Q: What chemical problem does this site pose for a nanobody?

A: The target, a 1,4-alpha-glucan branching enzyme from Alphaproteobacteria, presents strands and loops where acidic and basic side chains mingle with a few hydrophobic ones. A binder has to cover the greasy parts while finding partners for charges of both signs. All structures and binding effects here are predicted by a model, not measured in a laboratory.

Q: The target sequence is: MSSAHPETDHDRIREWAESHGGRPAKVETEGEGGILRLDFQEPDEDLIEIDWTEFFEIFEDRKLALLLPEGRDSRFNKFVSRD

The starting nanobody is: QVQLQESGGGLVQAGGSLRLSCAASGSISSFDSWGWYRQAPGKEREFVATIDSDGFAYYADSVKGRFTISRDNAKNTVYLQMNSLKPEDTAVYYCAVGRGGLGYYEKDYKYWGQGTQVTVSS

The two are predicted to dock like this:
């Protein structure tokens, strides 16, 4: 059974991402600051690497949480609303 | 360059089962995520399931408990076992491959198959 938990703590998100080789990124859209991603490979033409400061500004502005895997070493992640 | 080929679709009665396969040709990184999406006539393509390189699987709520995604890295193949099929599962099913860790977002899948039709009759 695969399970995931929503995480909102910035330090925990950064530490999880970096320990799995992930870097903060976004996909540009209509100029509203983009759509957040974590990048675990080389960036492609649609994926722009950003710093953690910008990442968490967007994360908080959009009131997001990050679903992270529990009990399993996986790079699965999904951005969801904090509701 | 990667090409994906789905197989295993067909006509089945409600309550029945089908197993879809998707084989990749070309080089696939061991870090790639595999996904299944589906599209019914007149509707947007929707997420069904994803599995990452570490075997973590995630499912749409509408298929949890009925569908199982699995992968065979030695064969560069992903499977979707579909049980307890309902007429609302009728759709073209697409296999896709993308970056590891991204799994859910359709735009993050880089390579797509041509699709296989699944029709569930009452």
């Amino acid at each position: 059974m695969s399970s995931a938990h929503p995480e909102t703590d910035h330090d925990r998100i950064r530490e999880w991402a970096e320990s799995h080789g992930g870097r903060p990124a976004k996909v540009e859209t209509e100029g509203e600051g983009g759509i957040l991603r974590l990048d675990f490979q080389e960036p492609d033409e649609d994926l722009i690497e950003i710093d953690w400061t910008e990442f968490f500004e967007i994360f908080e502005d959009r009131k997001l949480a990050l679903l992270l895997p529990e009990g399993r070493d996986s790079r699965f992640n999904k951005f969801v609303s904090r509701d | 360059q990667v090409q994906l080929q789905e197989s295993g679709g067909g006509l089945v009665q409600a309550g029945g089962s089908l197993r879809l396969s998707c084989a990749a040709s070309g080089s696939i990184s061991s870090f790639d995520s595999w996904g299944w999406y589906r599209q019914a006539p007149g509707k947007e393509r929707e997420f069904v399931a994803t599995i990452d390189s570490d075997g973590f699987a995630y499912y749409a709520d509408s298929v949890k408990g009925r569908f199982t995604i699995s992968r065979d890295n030695a064969k560069n193949t992903v499977y979707l076992q579909m049980n307890s099929l309902k007429p609302e599962d009728t759709a073209v099913y697409y296999c896709a491959v993308g970056r590891g860790g991204l799994g859910y977002y359709e735009k993050d899948y880089k390579y797509w198959g041509q699709g296989t039709q699944v029709t569930v009759s009452s």

Numbering runs sequentially along each chain, without an antibody scheme. How does the starting design, our first baseline, sit?

A: Its CDR2 loop lies against the target's N-terminus and the region around Phe76. CDR3 reaches the target's Arg37, Asp39 and Lys78.

Q: What happens with tyrosine in place of the binder's Phe56 and leucine in place of Tyr58?

A: The variant ranks worse. In the baseline, these CDR2 rings both rest on the target's Phe76, with Phe56 also touching Pro69 and Tyr58 touching Lys78. The variant cannot be placed reliably, so its contacts are unknown.

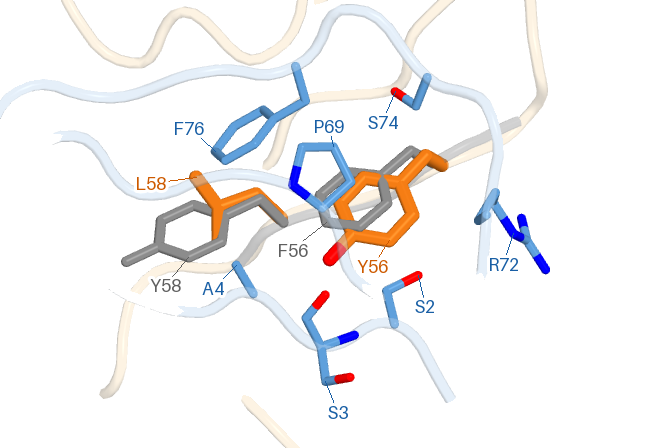
Tyr56 and Leu58, overlaid on the earlier pose near target Pro69 and Phe76, with old side chains gray, new ones orange and target residues blue. These views use one predicted model apiece and draw its polar contacts as dashes; some don't hold up in repeat predictions, and the text doesn't count them.

Q: And glutamate in place of Leu102, with aspartate in place of Tyr105, both in CDR3?

A: Predicted affinity is essentially unchanged. Glu102 settles against the target's Arg37, which leucine only grazed. Asp105 gives up tyrosine's packing on Arg37 and its hydrogen bond to the target's Phe79 backbone. Gain and loss may cancel.

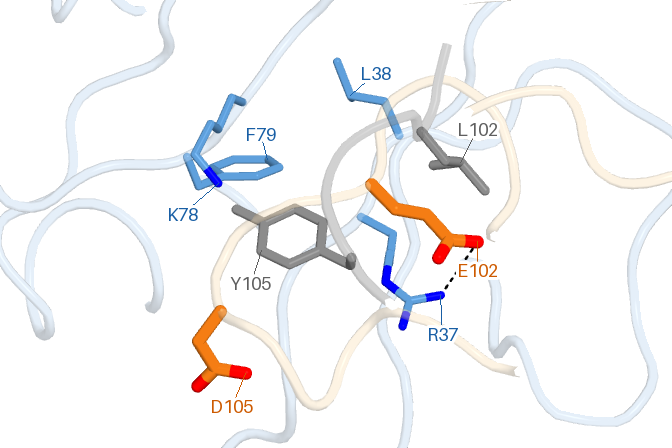
Glu102 and Asp105 with target Arg37, Lys78 and Phe79.

Q: What about serine in place of Asp54 and histidine in place of Ala57, in CDR2?

A: This ranks far better and becomes the baseline. Ser54 trades aspartate's contact with the target's Ser74 for a backbone hydrogen bond to Arg72. His57 keeps alanine's backbone bond to the target's Ser2, adds another hydrogen bond there, and packs against Met1 and Ser2. A polar ring plausibly suits this chain end, though either replacement could drive the gain.

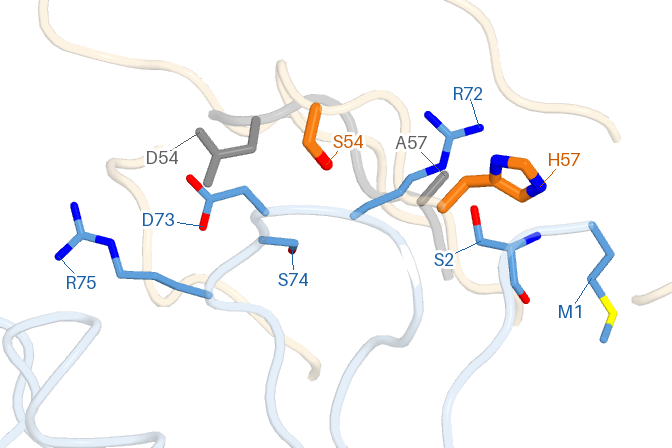
Ser54 and His57 with target Met1, Ser2, Arg72 and Ser74.

Q: Leucine in place of Gly55, with tryptophan in place of Phe56?

A: Predicted affinity is far lower. Leu55 loses glycine's backbone hydrogen bond to the target's Ser2. Trp56 still covers the target's Pro69 and Phe76 and bonds to the Ser3 backbone, but leaves Ala4 and Arg72. The binder's Tyr58 also loses the target's Lys78, suggesting that the added bulk shifts the loop.

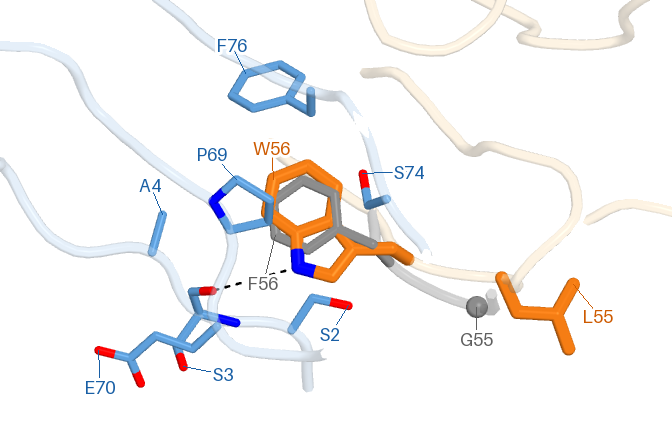
Leu55 and Trp56 with target Ser2, Ser3, Pro69 and Phe76.

Q: How do methionine in place of Leu102 and leucine in place of Gly103 fare?

A: They rank worse. Met102 loses leucine's already faint contacts. Leu103 presses on the target's Phe76, which glycine only brushed, while the binder's Thr50 comes off that ring. The new contact may simply displace an existing one.

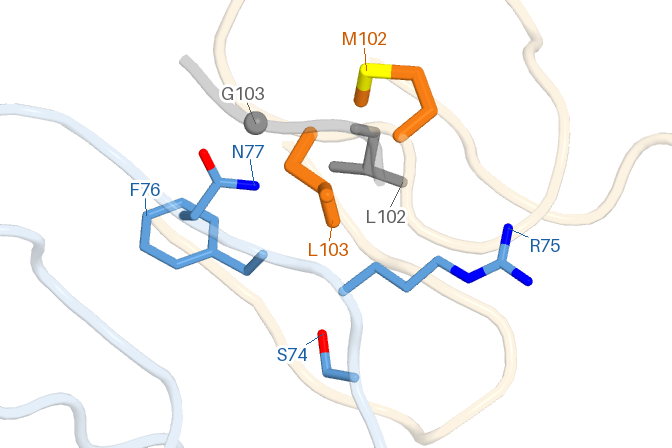
Met102 and Leu103 with target Arg75, Phe76 and Asn77.

Q: What follows from serine in place of Tyr58 and glutamine in place of Arg99?

A: The variant ranks far worse. Tyr58 lay across the target's Leu67, Phe76 and Lys78, hydrogen bonding to the last, and Arg99 formed a salt bridge with the target's Glu42. Serine lacks the ring and glutamine the charge, and no dependable pose emerges.

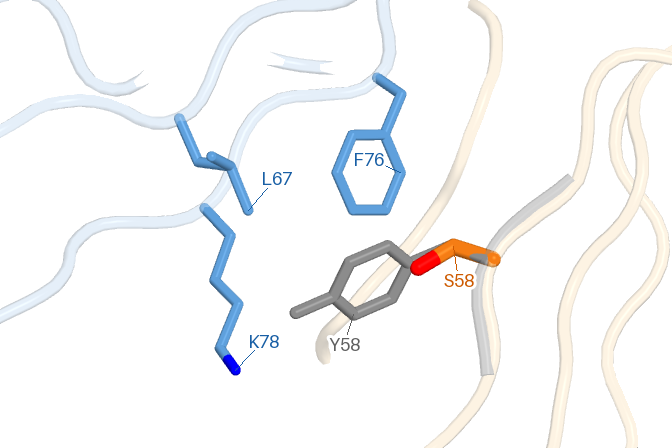
Ser58 overlaid on the earlier pose, with target Leu67, Phe76 and Lys78.

Q: Phenylalanine in place of His57, with glutamine in place of Tyr105?

A: Predicted affinity is much lower. Phe57 keeps the packing and backbone bond at the target's Ser2, but loses Met1 and the extra hydrogen bond, which its nonpolar ring cannot make. Gln105 only skims the target's Arg37, Lys78 and Phe79, all of which tyrosine engaged.

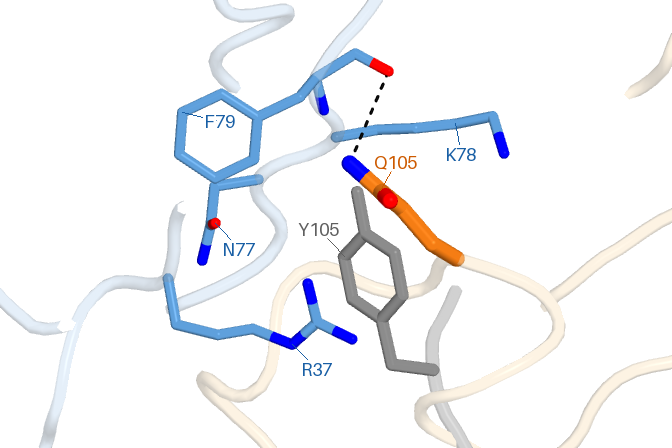
Gln105 with target Arg37, Lys78 and Phe79.

Q: And alanine in place of Ser54, with leucine in place of Tyr105?

A: That ranks worse. Ala54 retains the backbone bond to the target's Arg72 and adds contact with Ser74. Leu105 gives up the target's Lys78 and Phe79 and hardly reaches Arg37. The visible losses center on position 105, although the earlier variant with aspartate there held level.

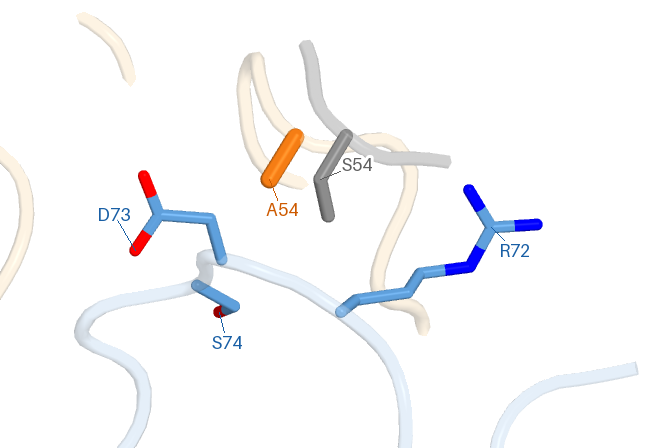
Ala54 with target Arg72, Asp73 and Ser74.

Q: What about arginine in place of Ser30, in CDR1, and alanine in place of Gly100, in CDR3?

A: Predicted affinity is higher, and both join the baseline. Ser30 had no lasting contact and Gly100 only slight ones. Arg30 and Ala100 each make a backbone hydrogen bond with the target's Gln41, and alanine nestles against Gln41 and Arg75. The binder's Asp32 also gains a salt bridge to that arginine, so the pair appears to seat both loops more closely.

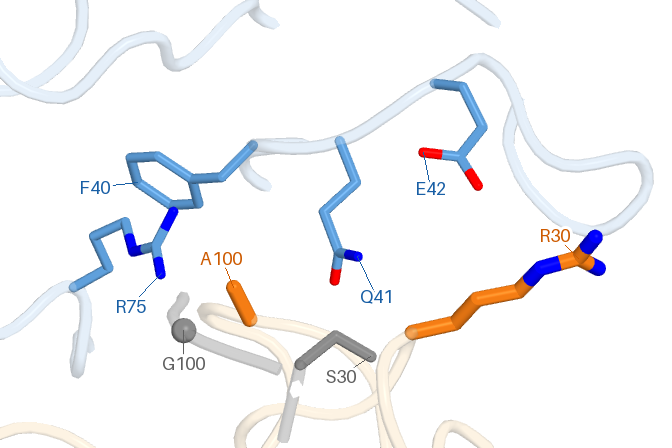
Arg30 and Ala100 with target Gln41 and Arg75.

Q: Alanine in place of His57, with glycine in place of Ala100?

A: Restoring these starting residues ranks far worse. Ala57 keeps only a backbone bond to the target's Ser2, and Gly100 lets go of the target's Gln41 and scarcely meets Arg75. The binder's Arg99 also loses a salt bridge to the target's Asp39. At least one of the two positions evidently matters.

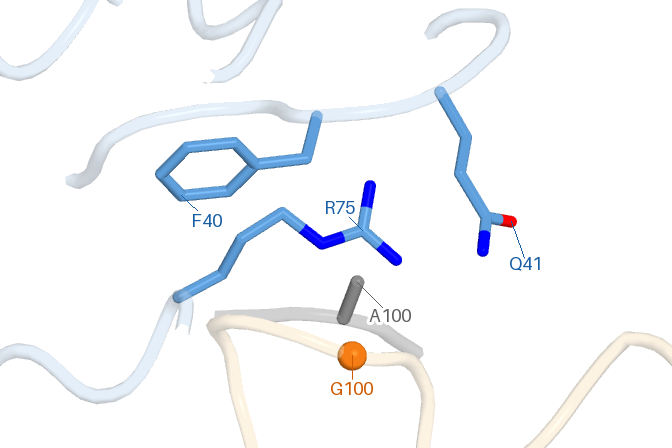
Gly100 with target Phe40, Gln41 and Arg75.

Q: How about tyrosine in place of Ser54 and glutamate in place of Ala100?

A: Predicted affinity ends up far lower. Tyr54 touches the target's Asp73 and Ser74, as serine did. Glu100 forms a salt bridge with the target's Arg75, but loses Gln41, and the binder's Asp32 loses its own bridge. The two acids may compete for one partner.

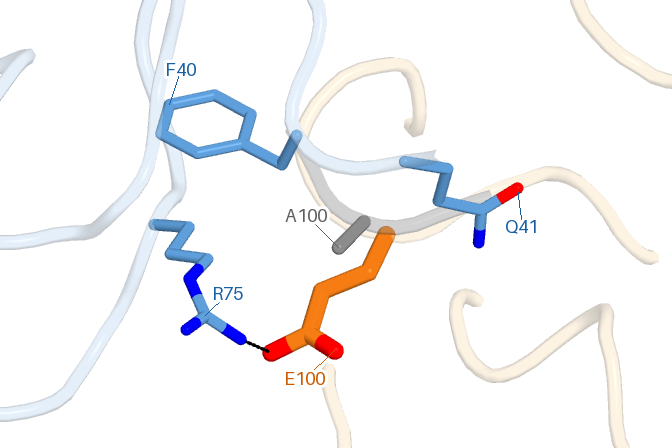
Glu100 with target Phe40, Gln41 and Arg75.

Q: Phenylalanine in place of Thr50, with glutamate in place of Asp108?

A: The pair ranks far worse. Phe50 meets the target's Phe76, as threonine did. Glu108 keeps the charge but loses aspartate's salt bridge to the target's Arg37, and the binder's Arg30 and Asp32 lose their bonds too. Larger side chains at one or both positions seem to shift the pose.

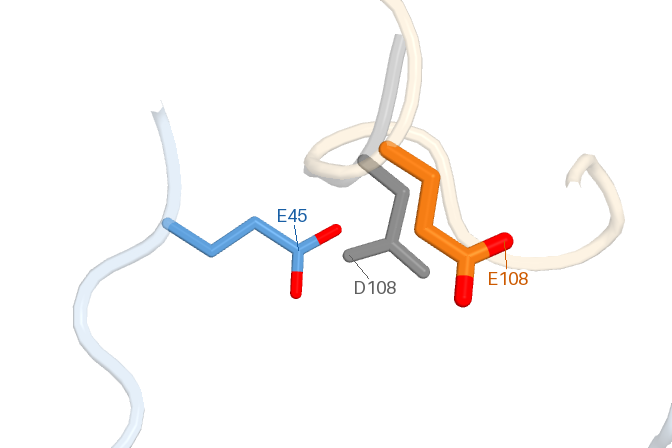
Glu108 with target Glu45, the old binder overlaid on the new pose.

Q: What comes of threonine in place of Ser54 and phenylalanine in place of Ala100?

A: Predicted affinity is lower. Thr54 exchanges contact with the target's Asp73 for a backbone bond to Arg72. Phe100 still packs on the target's Gln41 and Arg75, but without alanine's backbone bond, and the binder's Arg30 and Asp32 lose their bonds to those residues. The ring may be too bulky there.

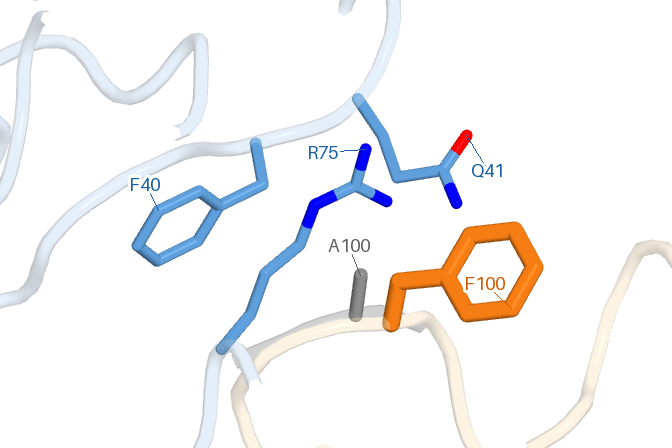
Phe100 with target Phe40, Gln41 and Arg75.

Q: Valine in place of Ala100, with phenylalanine in place of Gly101?

A: This variant ranks much worse. Val100 moves from the target's Gln41 and Arg75 to Glu42. Phe101 leans on Arg75 but loses glycine's backbone bond to the target's Asn77. The CDR1 bonds go again, consistent with crowding.

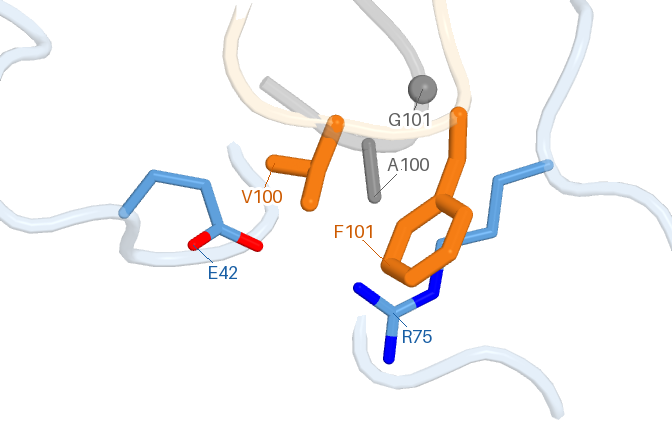
Val100 and Phe101 with target Glu42 and Arg75, the old binder overlaid on the new pose.

Q: And threonine in place of Asp32, with glutamate in place of Tyr58?

A: It ranks far worse. Threonine cannot reproduce the salt bridge to the target's Arg75. Glutamate might in principle pair with the target's Lys78, but offers no ring to cover Leu67 and Phe76. The pose is too uncertain to show new contacts.

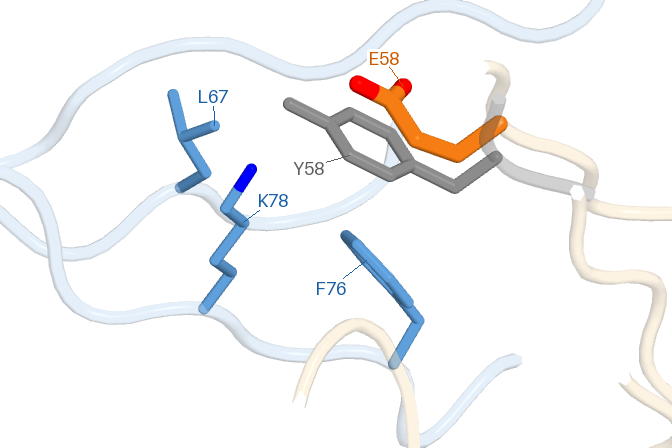
Glu58 with target Leu67, Phe76 and Lys78.

Q: Serine in place of Leu102, with aspartate in place of Tyr104?

A: Predicted affinity is higher, making this the baseline. Tyr104 merely lay against the target's Lys78, whereas Asp104 keeps that contact and adds a salt bridge. Ser102 loosens leucine's contact with the target's Arg37, and the binder's Gly101 switches its backbone bond from Asn77 to Arg37. The charge pairing is a plausible cause, though serine may contribute.

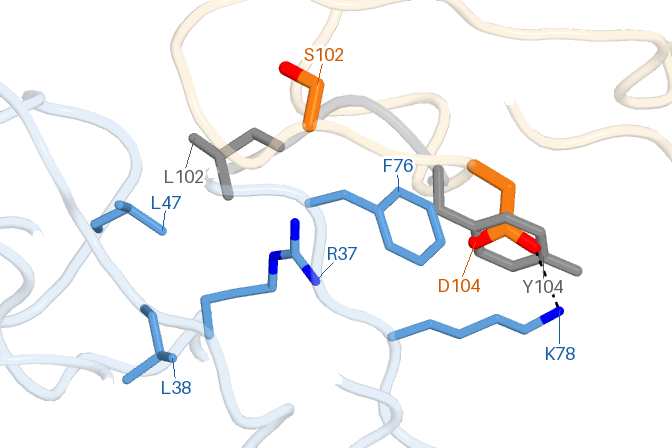
Ser102 and Asp104 with target Arg37 and Lys78.

Q: What about phenylalanine in place of Tyr58 and valine in place of Gly101?

A: The result ranks far worse. Phe58 preserves tyrosine's packing on the target's Leu67, Phe76 and Lys78. Val101 loses the backbone bond to the target's Arg37, while the binder's Arg30 and Ala100 lose theirs to Gln41. This suggests that position 101 needs glycine's small size or flexibility, though the missing hydroxyl at 58 could also matter.

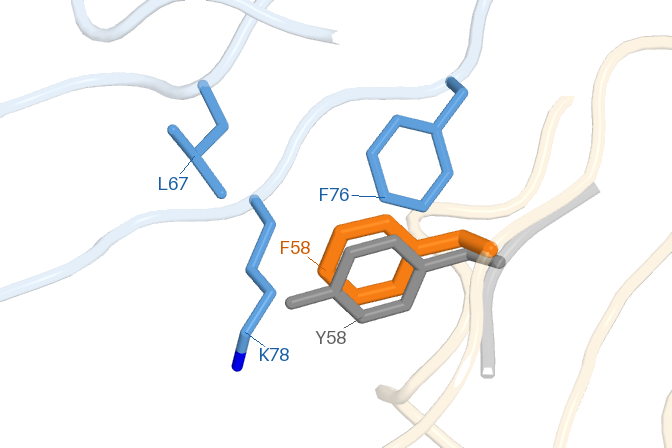
Phe58 with target Leu67, Phe76 and Lys78.

Q: Which design is best overall?

A: The one carrying Arg30, Ser54, His57, Ala100, Ser102 and Asp104. It ranks far better than the start, and its interface is predicted with confidence.

Its sequence is: QVQLQESGGGLVQAGGSLRLSCAASGSISRFDSWGWYRQAPGKEREFVATIDSSGFHYYADSVKGRFTISRDNAKNTVYLQMNSLKPEDTAVYYCAVGRAGSGDYEKDYKYWGQGTQVTVSS

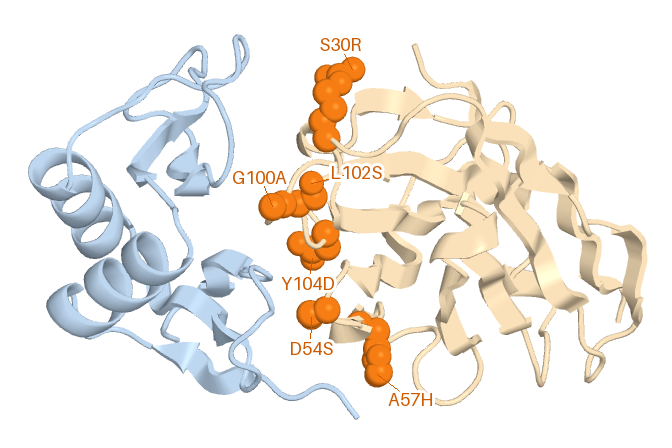
The final complex, with the target pale blue, the binder pale orange and side chains that differ from the start as orange spheres.

Q: What does this target want from a binder?

A: The predictions favor aromatic packing surrounded by matched charges. In CDR2, Phe56 and Tyr58 cover the target's Phe76, with Thr50 alongside, while His57 offers a polar ring to Met1 and Ser2. Serine is favored at 54.

Binder acids at 32, 104 and 108 meet the target's Arg75, Lys78 and Arg37 respectively, and Tyr105 also rests on Arg37. The binder's Arg99 and Lys110 face the acidic stretch containing Asp39, Asp44 and Asp46. Arg30 and a small alanine at 100 hold the target's Gln41, with glycine favored at 101.

The predictions discourage losing the ring at 58, adding bulk at 55 and 56 or at 100 and 101, and introducing an acid that competes for an already paired charge. Because the replacements came in pairs, each single-position preference remains an inference.